# Fitting an antibody Fv to a bacterial toxin

The antibody covers a mixed surface on this bacterial toxin: helices bearing aromatic side chains and lysines, beside strands and loops rich in polar groups.

Toxin: MYRLSVEASTDLDSILDYSFINFGANVMIKYYKSLEKCFDILDDNPDLGIEVEHIRPDYLCLQHRSHLIFYKKIKVGILIVRLLHANMDVSRHFN

Starting Fv: VH: QVQLVQSGAEVKKPGASVKVSCKAFGYTSTSYNIHWVRQAPGQGLEWVGWINIGNGNTNYAQKFQGRVTMTRDTSISTAYMELSRLRSDDTAVYYCARGFSHFDVLDIWGQGTMVTVSS VL: DIQMTQSPSSVSASVGDRVTIACRASESVDDDLNWYQQRPGKAPQLLIYAADLLQSGVPSRFSGSGSGTDFTLTINSLQPEDFATYYCQQNYRDPYTFGGGTKLEIK

Predicted structure:
Amino acid sequence: MYRLSVEASTDLDSILDYSFINFGANVMIKYYKSLEKCFDILDDNPDLGIEVEHIRPDYLCLQHRSHLIFYKKIKVGILIVRLLHANMDVSRHFN
Amino acid sequence: QVQLVQSGAEVKKPGASVKVSCKAFGYTSTSYNIHWVRQAPGQGLEWVGWINIGNGNTNYAQKFQGRVTMTRDTSISTAYMELSRLRSDDTAVYYCARGFSHFDVLDIWGQGTMVTVSS
Amino acid sequence: DIQMTQSPSSVSASVGDRVTIACRASESVDDDLNWYQQRPGKAPQLLIYAADLLQSGVPSRFSGSGSGTDFTLTINSLQPEDFATYYCQQNYRDPYTFGGGTKLEIK
Repeated sequence: MYRLSVEASTDLDSILDYSFINFGANVMIKYYKSLEKCFDILDDNPDLGIEVEHIRPDYLCLQHRSHLIFYKKIKVGILIVRLLHANMDVSRHFN
Repeated sequence: QVQLVQSGAEVKKPGASVKVSCKAFGYTSTSYNIHWVRQAPGQGLEWVGWINIGNGNTNYAQKFQGRVTMTRDTSISTAYMELSRLRSDDTAVYYCARGFSHFDVLDIWGQGTMVTVSS
Repeated sequence: DIQMTQSPSSVSASVGDRVTIACRASESVDDDLNWYQQRPGKAPQLLIYAADLLQSGVPSRFSGSGSGTDFTLTINSLQPEDFATYYCQQNYRDPYTFGGGTKLEIK
């Protein structure tokens, strides 16, 4: 069972807002569903991502389409910590 | 005018390597994946993998793991695919294609690069 | 790997005809099914993505339908430029696999 952090929930809202404005509702809805399925797949297979120790010791990252999904393993499932566009400067979005 | 321009045809011997280039024009290349797809003469299409030009992340079909390397040079908006230990059944046209937006579908294709592997 | 099976492998039709091409996935690919057109000696071109979304610039006589394992490309009122080979492709799970193609020829 996956969870979204407050930051990841905000990231997701921004992604969906961008998708709606630039591509319309049908594209946005289909992309949202593809992200949710990706989160479910990561929850079932947490080691699909690569370790990103240079950012945080326990973080994993997987690229889904044009977005990077940052997550970590928790006691039951995974926590999605950030969703960043693949062209973003990752270091600026982690403290 | 958005386009992808590939390097010219190559003739190689078995055991050699080939490196094909794919230069992007008319859009911000760092925002998209570049996919590589090959087509043997008279055959269908086969996906090789992708590279994200911006961050360098790659994803290879398992069939090509250990033989394919995808790289990029962001300063010239160019992706590369290198295939090593060539054999005759690697003879194909190699296409690069832009993965468009959220769905990563192949909306812009290069003209193709014929790679012929023969002794 | 998810196998993509197209049928028929070839079809003869006349200008003005309606043609339907089928694509079946060996397991569910949800809506992650795309259609490409390839003319002889040319690179493929995107027609339909996400099962039923028409690519910009593609004529409305092309349409896609289906979800899960069974998908259809429909071409209404064939034009001379539509005689080509058509490929489906799933991009649900690695490796992204293509169907074997359907060659559409002039009758």

All structures and effects on binding here are computed, not measured. Numbering is sequential along each chain. Antibody residues are marked VH or VL, and unmarked residues are the toxin's. Each mutant is built on the baseline, the best design so far, and compared with it.

## 1. VH F100Q

VH Phe100, in CDR-H3, rests against Phe23. What happens when an amide replaces its ring?

Result: Predicted affinity rises, and this mutant becomes the baseline. VH Gln100 still lies against Phe23, while VH Asn52 and Ser101 gain hydrogen bonds to Asn87 and His85, respectively. A slimmer side chain may let the loops settle differently.

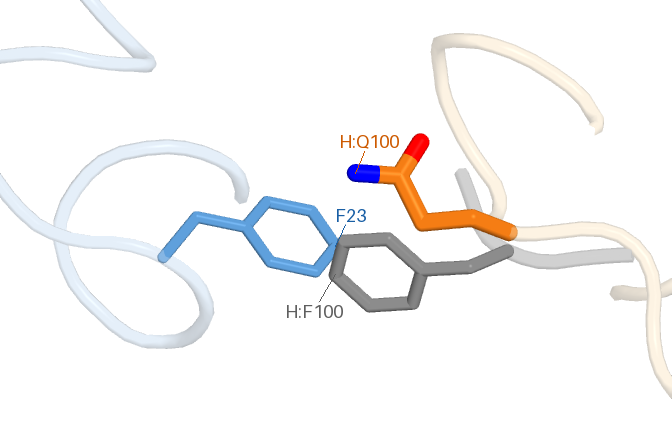
VH F100Q beside Phe23, with the old binder overlaid on the new pose: old side chain gray, new orange, toxin blue. Only one of the repeated predictions is pictured each time, with dashes for its possible hydrogen bonds; the description keeps to bonds found in a majority of the models.

## 2. VH Y32F + F103K

VH Tyr32, in CDR-H1, hydrogen-bonds to Tyr18, and VH Phe103, in CDR-H3, contacts Tyr31 and Arg65. How does removing a hydroxyl while adding a charge play out?

Result: The pair is predicted to diminish binding greatly and is dropped. No reliable pose emerges. Lysine near Arg65 and the missing hydroxyl are both plausible causes.

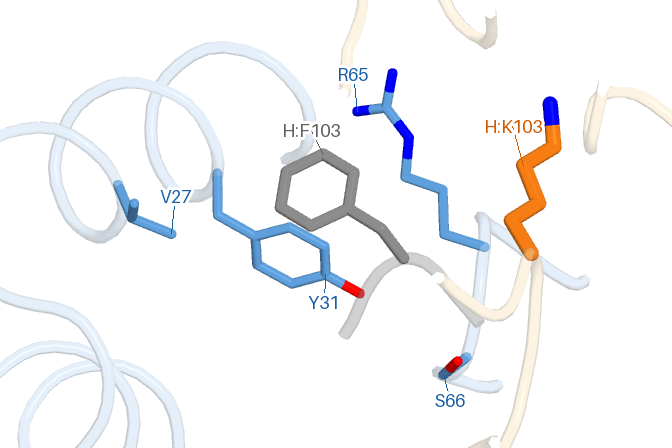
VH F103K overlaid on the earlier pose, near Val27, Tyr31 and Arg65.

## 3. VH S31F + F103L

VH Ser31, in CDR-H1, bonds to Asn87 through its backbone, while VH Phe103 meets Tyr31 and Arg65. What if the first gains a ring and the second loses one?

Result: Predicted affinity holds about level, so the baseline stays. VH Phe31 touches His85 and Asn87, and VH Leu103 fits against Val27, Lys30 and Tyr31. Hydrogen bonds lost nearby may offset this packing.

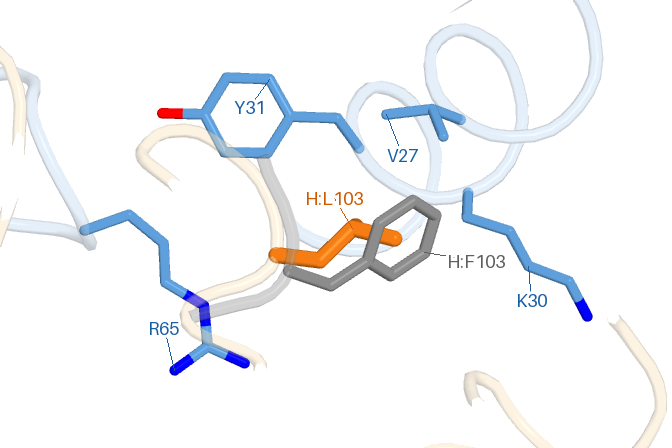
VH F103L near Val27, Lys30 and Tyr31, with the old binder overlaid on the new pose.

## 4. VH S101D + F103L

In CDR-H3, the backbone of VH Ser101 bonds to Ser66 and His85, and VH Phe103 contacts Tyr31 and Arg65. How does the leucine fare alongside an aspartate?

Result: The changes are predicted to boost binding greatly, and both carry forward. VH Asp101 hydrogen-bonds to Ser66 and His85 through its side chain and touches Phe23. VH Leu103 again meets Val27, Lys30 and Tyr31, while VH Asn33 gains bonds to Gln63 and the Arg65 backbone. Polar anchoring and hydrophobic fit may both contribute.

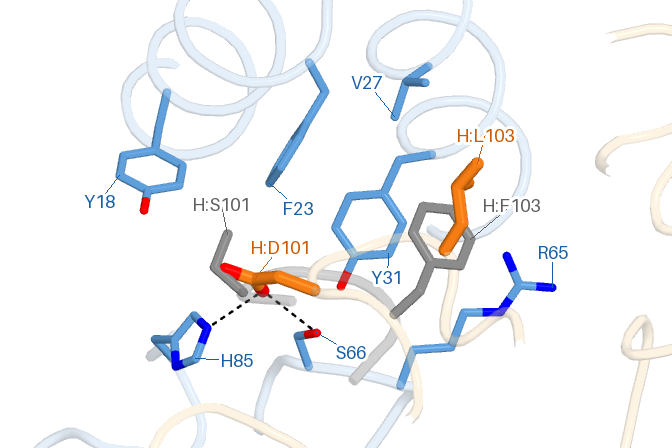
VH S101D + F103L among Phe23, Val27, Tyr31, Ser66 and His85.

## 5. VL D94Y

VL Asp94, in CDR-L3, has no lasting contact with the toxin. What does tyrosine do here?

Result: Predicted binding is essentially unchanged, and the baseline stands. Tyrosine finds no steady partner either, which probably explains the tolerance.

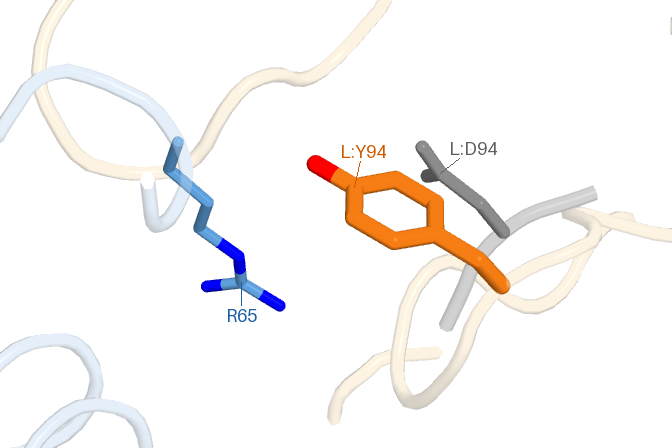
VL D94Y with Arg65.

## 6. VH D101F + VL Y49F

VH Asp101 bonds to Ser66 and His85, while framework residue VL Tyr49 grazes Val27. What follows from phenylalanine at both?

Result: Predicted affinity falls steeply, and neither change is kept. VH Phe101 contacts Tyr18, Phe23 and His85, and VL Phe49 leans on Val27. The added packing apparently cannot replace the carboxylate's hydrogen bonds, though the VL change may also matter.

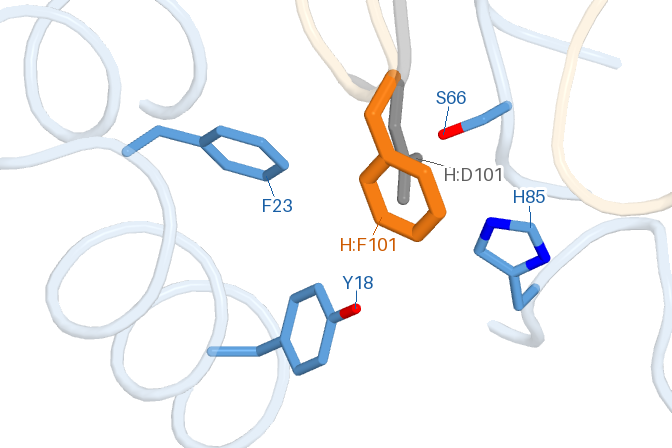
VH D101F among Tyr18, Phe23, Ser66 and His85.

## 7. VH N33E + D101R

VH Asn33, in CDR-H1, bonds to Gln63 and the Arg65 backbone, and VH Asp101 to Ser66 and His85. How do longer, charged side chains compare?

Result: A large fall in predicted affinity leaves the baseline in place. VH Glu33 has no stable contact, although VH Arg101 still bonds to His85 and, by its backbone, Ser66. Lost contacts around Gln63 may account for part of the cost.

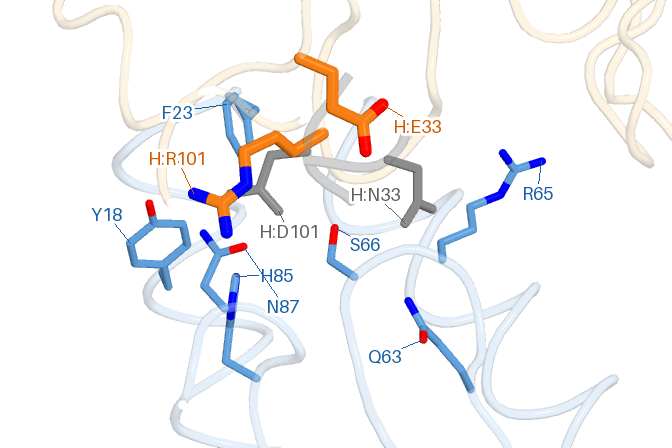
VH N33E + D101R near Gln63, Arg65, Ser66 and His85.

## 8. VH T30S + VL D52N

VH Thr30, in CDR-H1, brushes Asn87, and VL Asp52, in CDR-L2, just reaches Lys30. What comes of removing a methyl group and a charge?

Result: This mutant is predicted to diminish binding and is set aside. VH Ser30 stays peripheral, VH Ser31 loses its bond to Asn87, and VL Asn52 disengages. Weaker attraction to Lys30 could contribute.

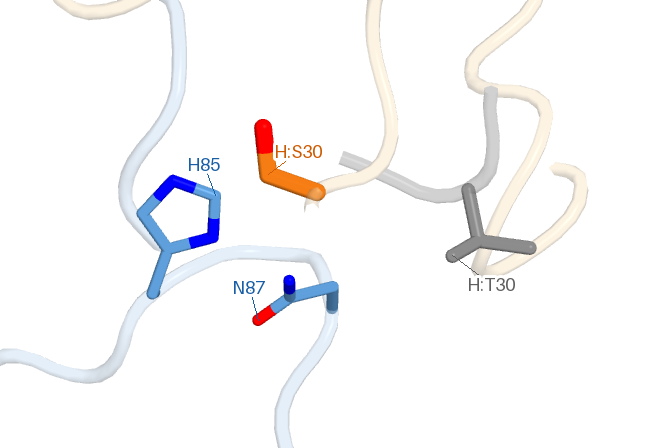
VH T30S near His85 and Asn87, with the old binder overlaid on the new pose.

## 9. VH N33Y + D101F

VH Asn33 links Gln63 and Arg65, while VH Asp101 links Ser66 and His85. How do aromatic rings serve at these sites?

Result: Predicted affinity falls sharply, so the baseline remains. VH Tyr33 keeps the bond to the Arg65 backbone but not to Gln63. VH Phe101 touches Ser66, His85 and Asn87 without hydrogen bonding. The rings probably leave polar partners unsatisfied.

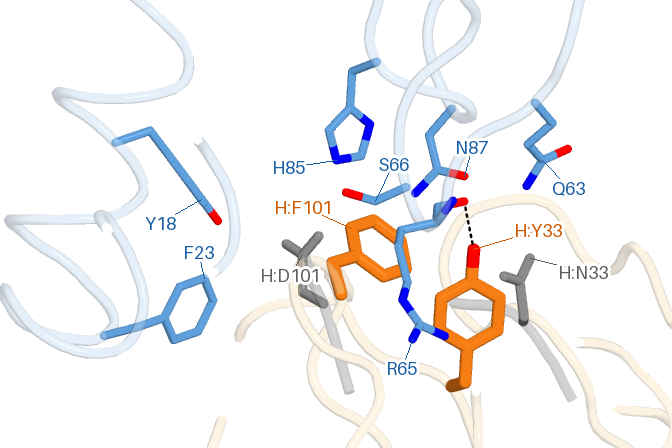
VH N33Y + D101F near Gln63, Arg65, Ser66, His85 and Asn87.

## 10. VL D52E

VL Asp52 lightly touches Lys30. What if its charge sits one methylene farther out?

Result: The change is predicted to diminish binding severely and is discarded. VL Glu52 holds no steady contact. Reach may matter as well as charge, but losing so faint a contact hardly explains the size of the effect.

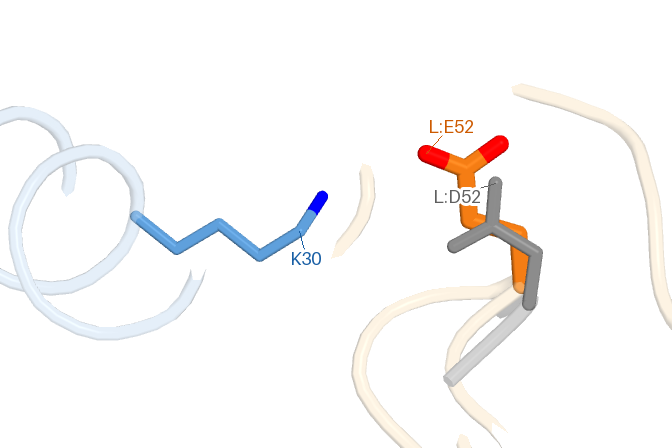
VL D52E with Lys30.

## 11. VH H102A + L103V

VH His102, in CDR-H3, bonds to Ser19 and Ser66 and nestles among Phe23, Tyr31 and His67. VH Leu103 covers Val27, Lys30 and Tyr31. What does shortening both do?

Result: Predicted affinity falls far below the baseline, which is retained. The complex cannot be modelled with confidence. Smaller side chains presumably leave the helical face poorly filled, though their separate costs are unknown.

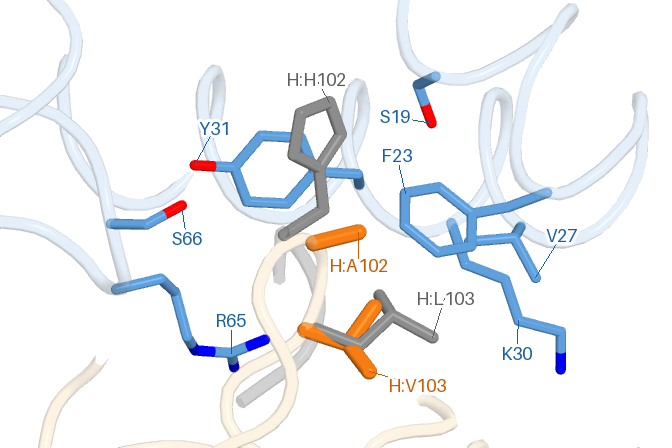
VH H102A + L103V with Ser19, Phe23, Val27, Lys30 and Tyr31.

## 12. VH W50L

VH Trp50, in CDR-H2, lies against Gln63. How does leucine perform in its place?

Result: Leucine is predicted to diminish binding greatly, so tryptophan stays. VH Leu50 loses touch with the toxin, and VH Asn33 loses its bonds to Gln63 and Arg65. The broad indole may brace this polar network.

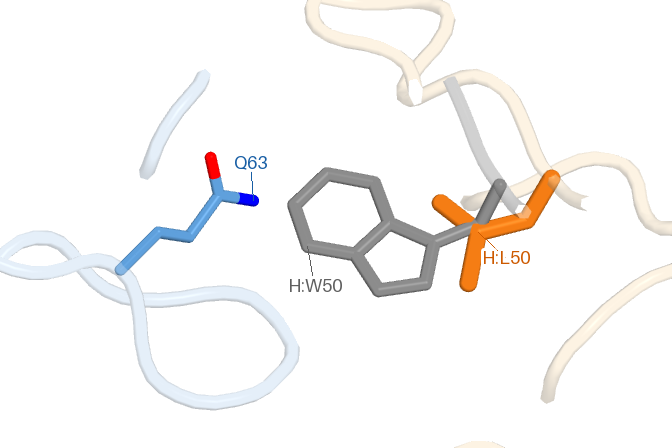
VH W50L with Gln63.

## 13. VH D101T

VH Asp101 touches Phe23 and bonds to Ser66 and His85. What is the effect of a neutral but still polar threonine?

Result: Predicted affinity falls heavily, and aspartate is kept. VH Thr101 only skims Phe23 and Ser66, and the VH His102 backbone loses its bond to Ser66. This lone change suggests that the carboxylate helps hold CDR-H3 in position.

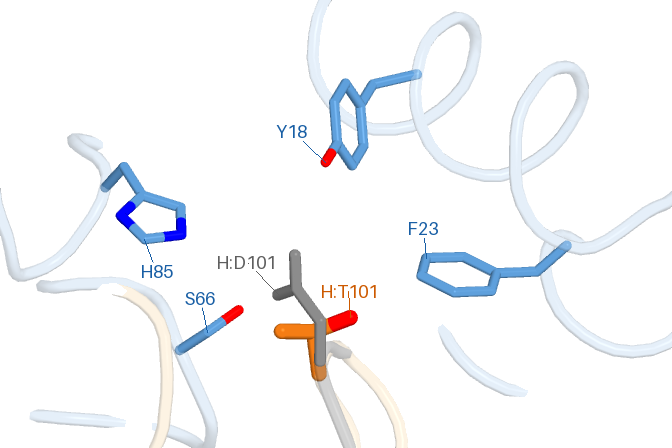
VH D101T among Tyr18, Phe23, Ser66 and His85.

## 14. VL Y92N + Y96W

In CDR-L3, VL Tyr92 rests on Lys37, while VL Tyr96 has no regular toxin partner. What if the first shrinks and the second grows?

Result: Together they are predicted to boost binding, and both join the baseline. VL Asn92 merely grazes Arg65, and VL Trp96 makes no lasting contact. The contacts explain neither the gain nor which change supplies it.

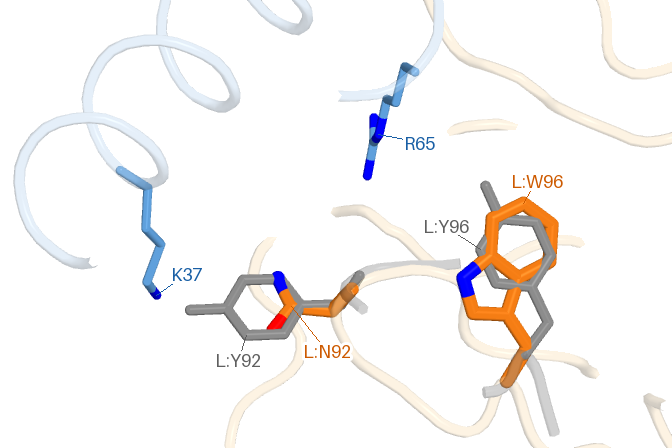
VL Y92N + Y96W with Lys37 and Arg65.

## 15. VH L103D + VL N91D

VH Leu103 covers Val27, Lys30 and Tyr31, and the backbone of VL Asn91, in CDR-L3, bonds to Arg65. How does this partly basic surface receive two more acids?

Result: Predicted affinity falls steeply, and the pair is dropped. VL Asp91 gains a salt bridge to Arg65, but VL Asp32 loses its own. VH Asp103 bonds to Arg65 by its backbone and gives up the helix contacts. Swapping salt bridges probably cannot repay that lost packing.

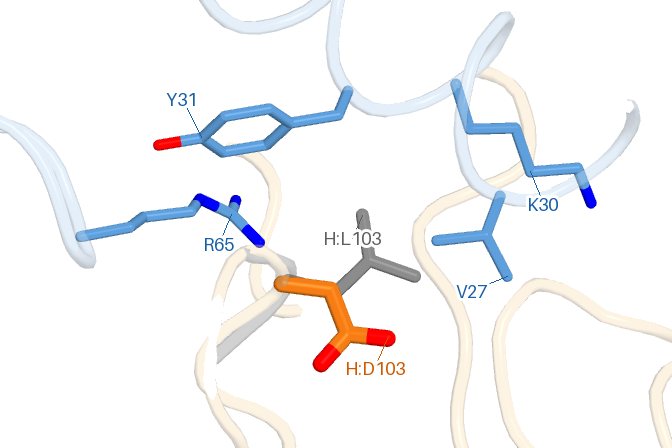
VH L103D near Val27, Lys30, Tyr31 and Arg65.

## 16. VH S31F + N52L

VH Ser31 hydrogen-bonds to Asn87, and VH Asn52, in CDR-H2, skims Gln63 and Ala86. What happens when both turn hydrophobic?

Result: The mutant is predicted to diminish binding strongly, leaving the baseline as it is. VH Phe31 meets Asn87 and VH Leu52 meets Ala86, but VH Asn33 and Asn55 lose their bonds to Gln63. VH S31F was tolerated in mutant 3, so suspicion leans toward VH N52L, although the backgrounds differ.

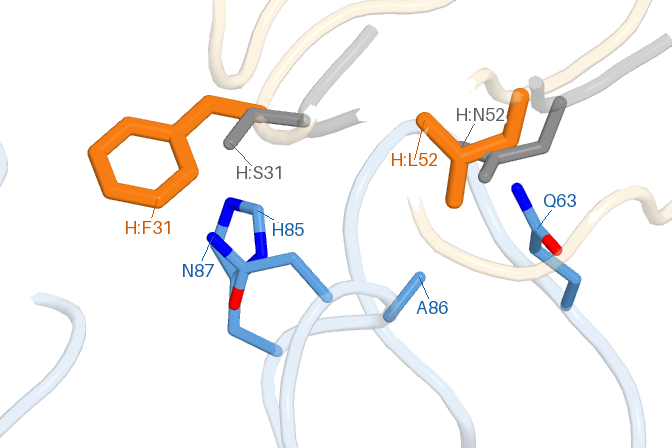
VH S31F + N52L near Gln63, His85, Ala86 and Asn87.

## 17. VH W50Q

VH Trp50 presses against Gln63. How does a polar amide compare?

Result: Predicted affinity falls sharply, and tryptophan remains. VH Gln50 finds no steady partner, and VH Asn33 and Asn55 let go of Gln63. As with leucine, the missing bulk seems to unsettle neighbouring bonds.

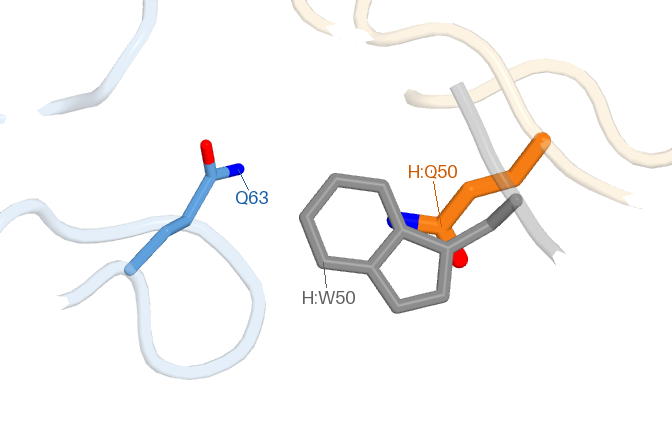
VH W50Q with Gln63.

## What the toxin wants from a binder

The best design is mutant 14, carrying VH F100Q + S101D + F103L and VL Y92N + Y96W. Its predicted affinity is far above that of the starting Fv, and its interface is modelled with confidence.

Final Fv: VH: QVQLVQSGAEVKKPGASVKVSCKAFGYTSTSYNIHWVRQAPGQGLEWVGWINIGNGNTNYAQKFQGRVTMTRDTSISTAYMELSRLRSDDTAVYYCARGQDHLDVLDIWGQGTMVTVSS VL: DIQMTQSPSSVSASVGDRVTIACRASESVDDDLNWYQQRPGKAPQLLIYAADLLQSGVPSRFSGSGSGTDFTLTINSLQPEDFATYYCQQNNRDPWTFGGGTKLEIK

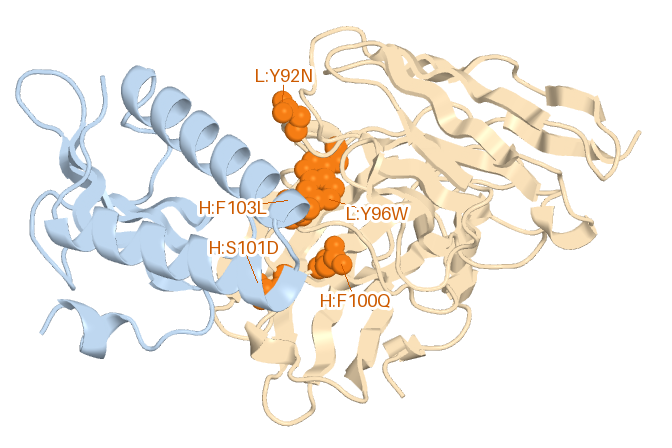
The final complex, with the toxin pale blue, the Fv pale orange and the changed side chains as orange spheres.

In CDR-H3, the predictions favor glutamine over phenylalanine at VH 100, VH Asp101 bonding to Ser66 and His85, VH His102 among the aromatic rings, and hydrophobic VH Leu103 against Val27, Lys30 and Tyr31. Around Gln63, they favor bulky VH Trp50 with hydrogen bonds from VH Asn33, Asn55 and Asn57.

The light chain supplies modelled salt bridges: VL Asp30 to Lys37, VL Asp31 and Asp52 to Lys30, and VL Asp32 to Arg65. VL Asn92 and Trp96 are favored as a pair, and VL 94 tolerates tyrosine.

The predictions argue against replacing VH Asp101, shrinking VH Trp50 or lengthening VL Asp52. On the less direct evidence of paired changes, they also disfavor a charge at VH 103, trimming VH 102 and 103 together, and trading the hydrogen bonds around Gln63 for hydrophobic contact.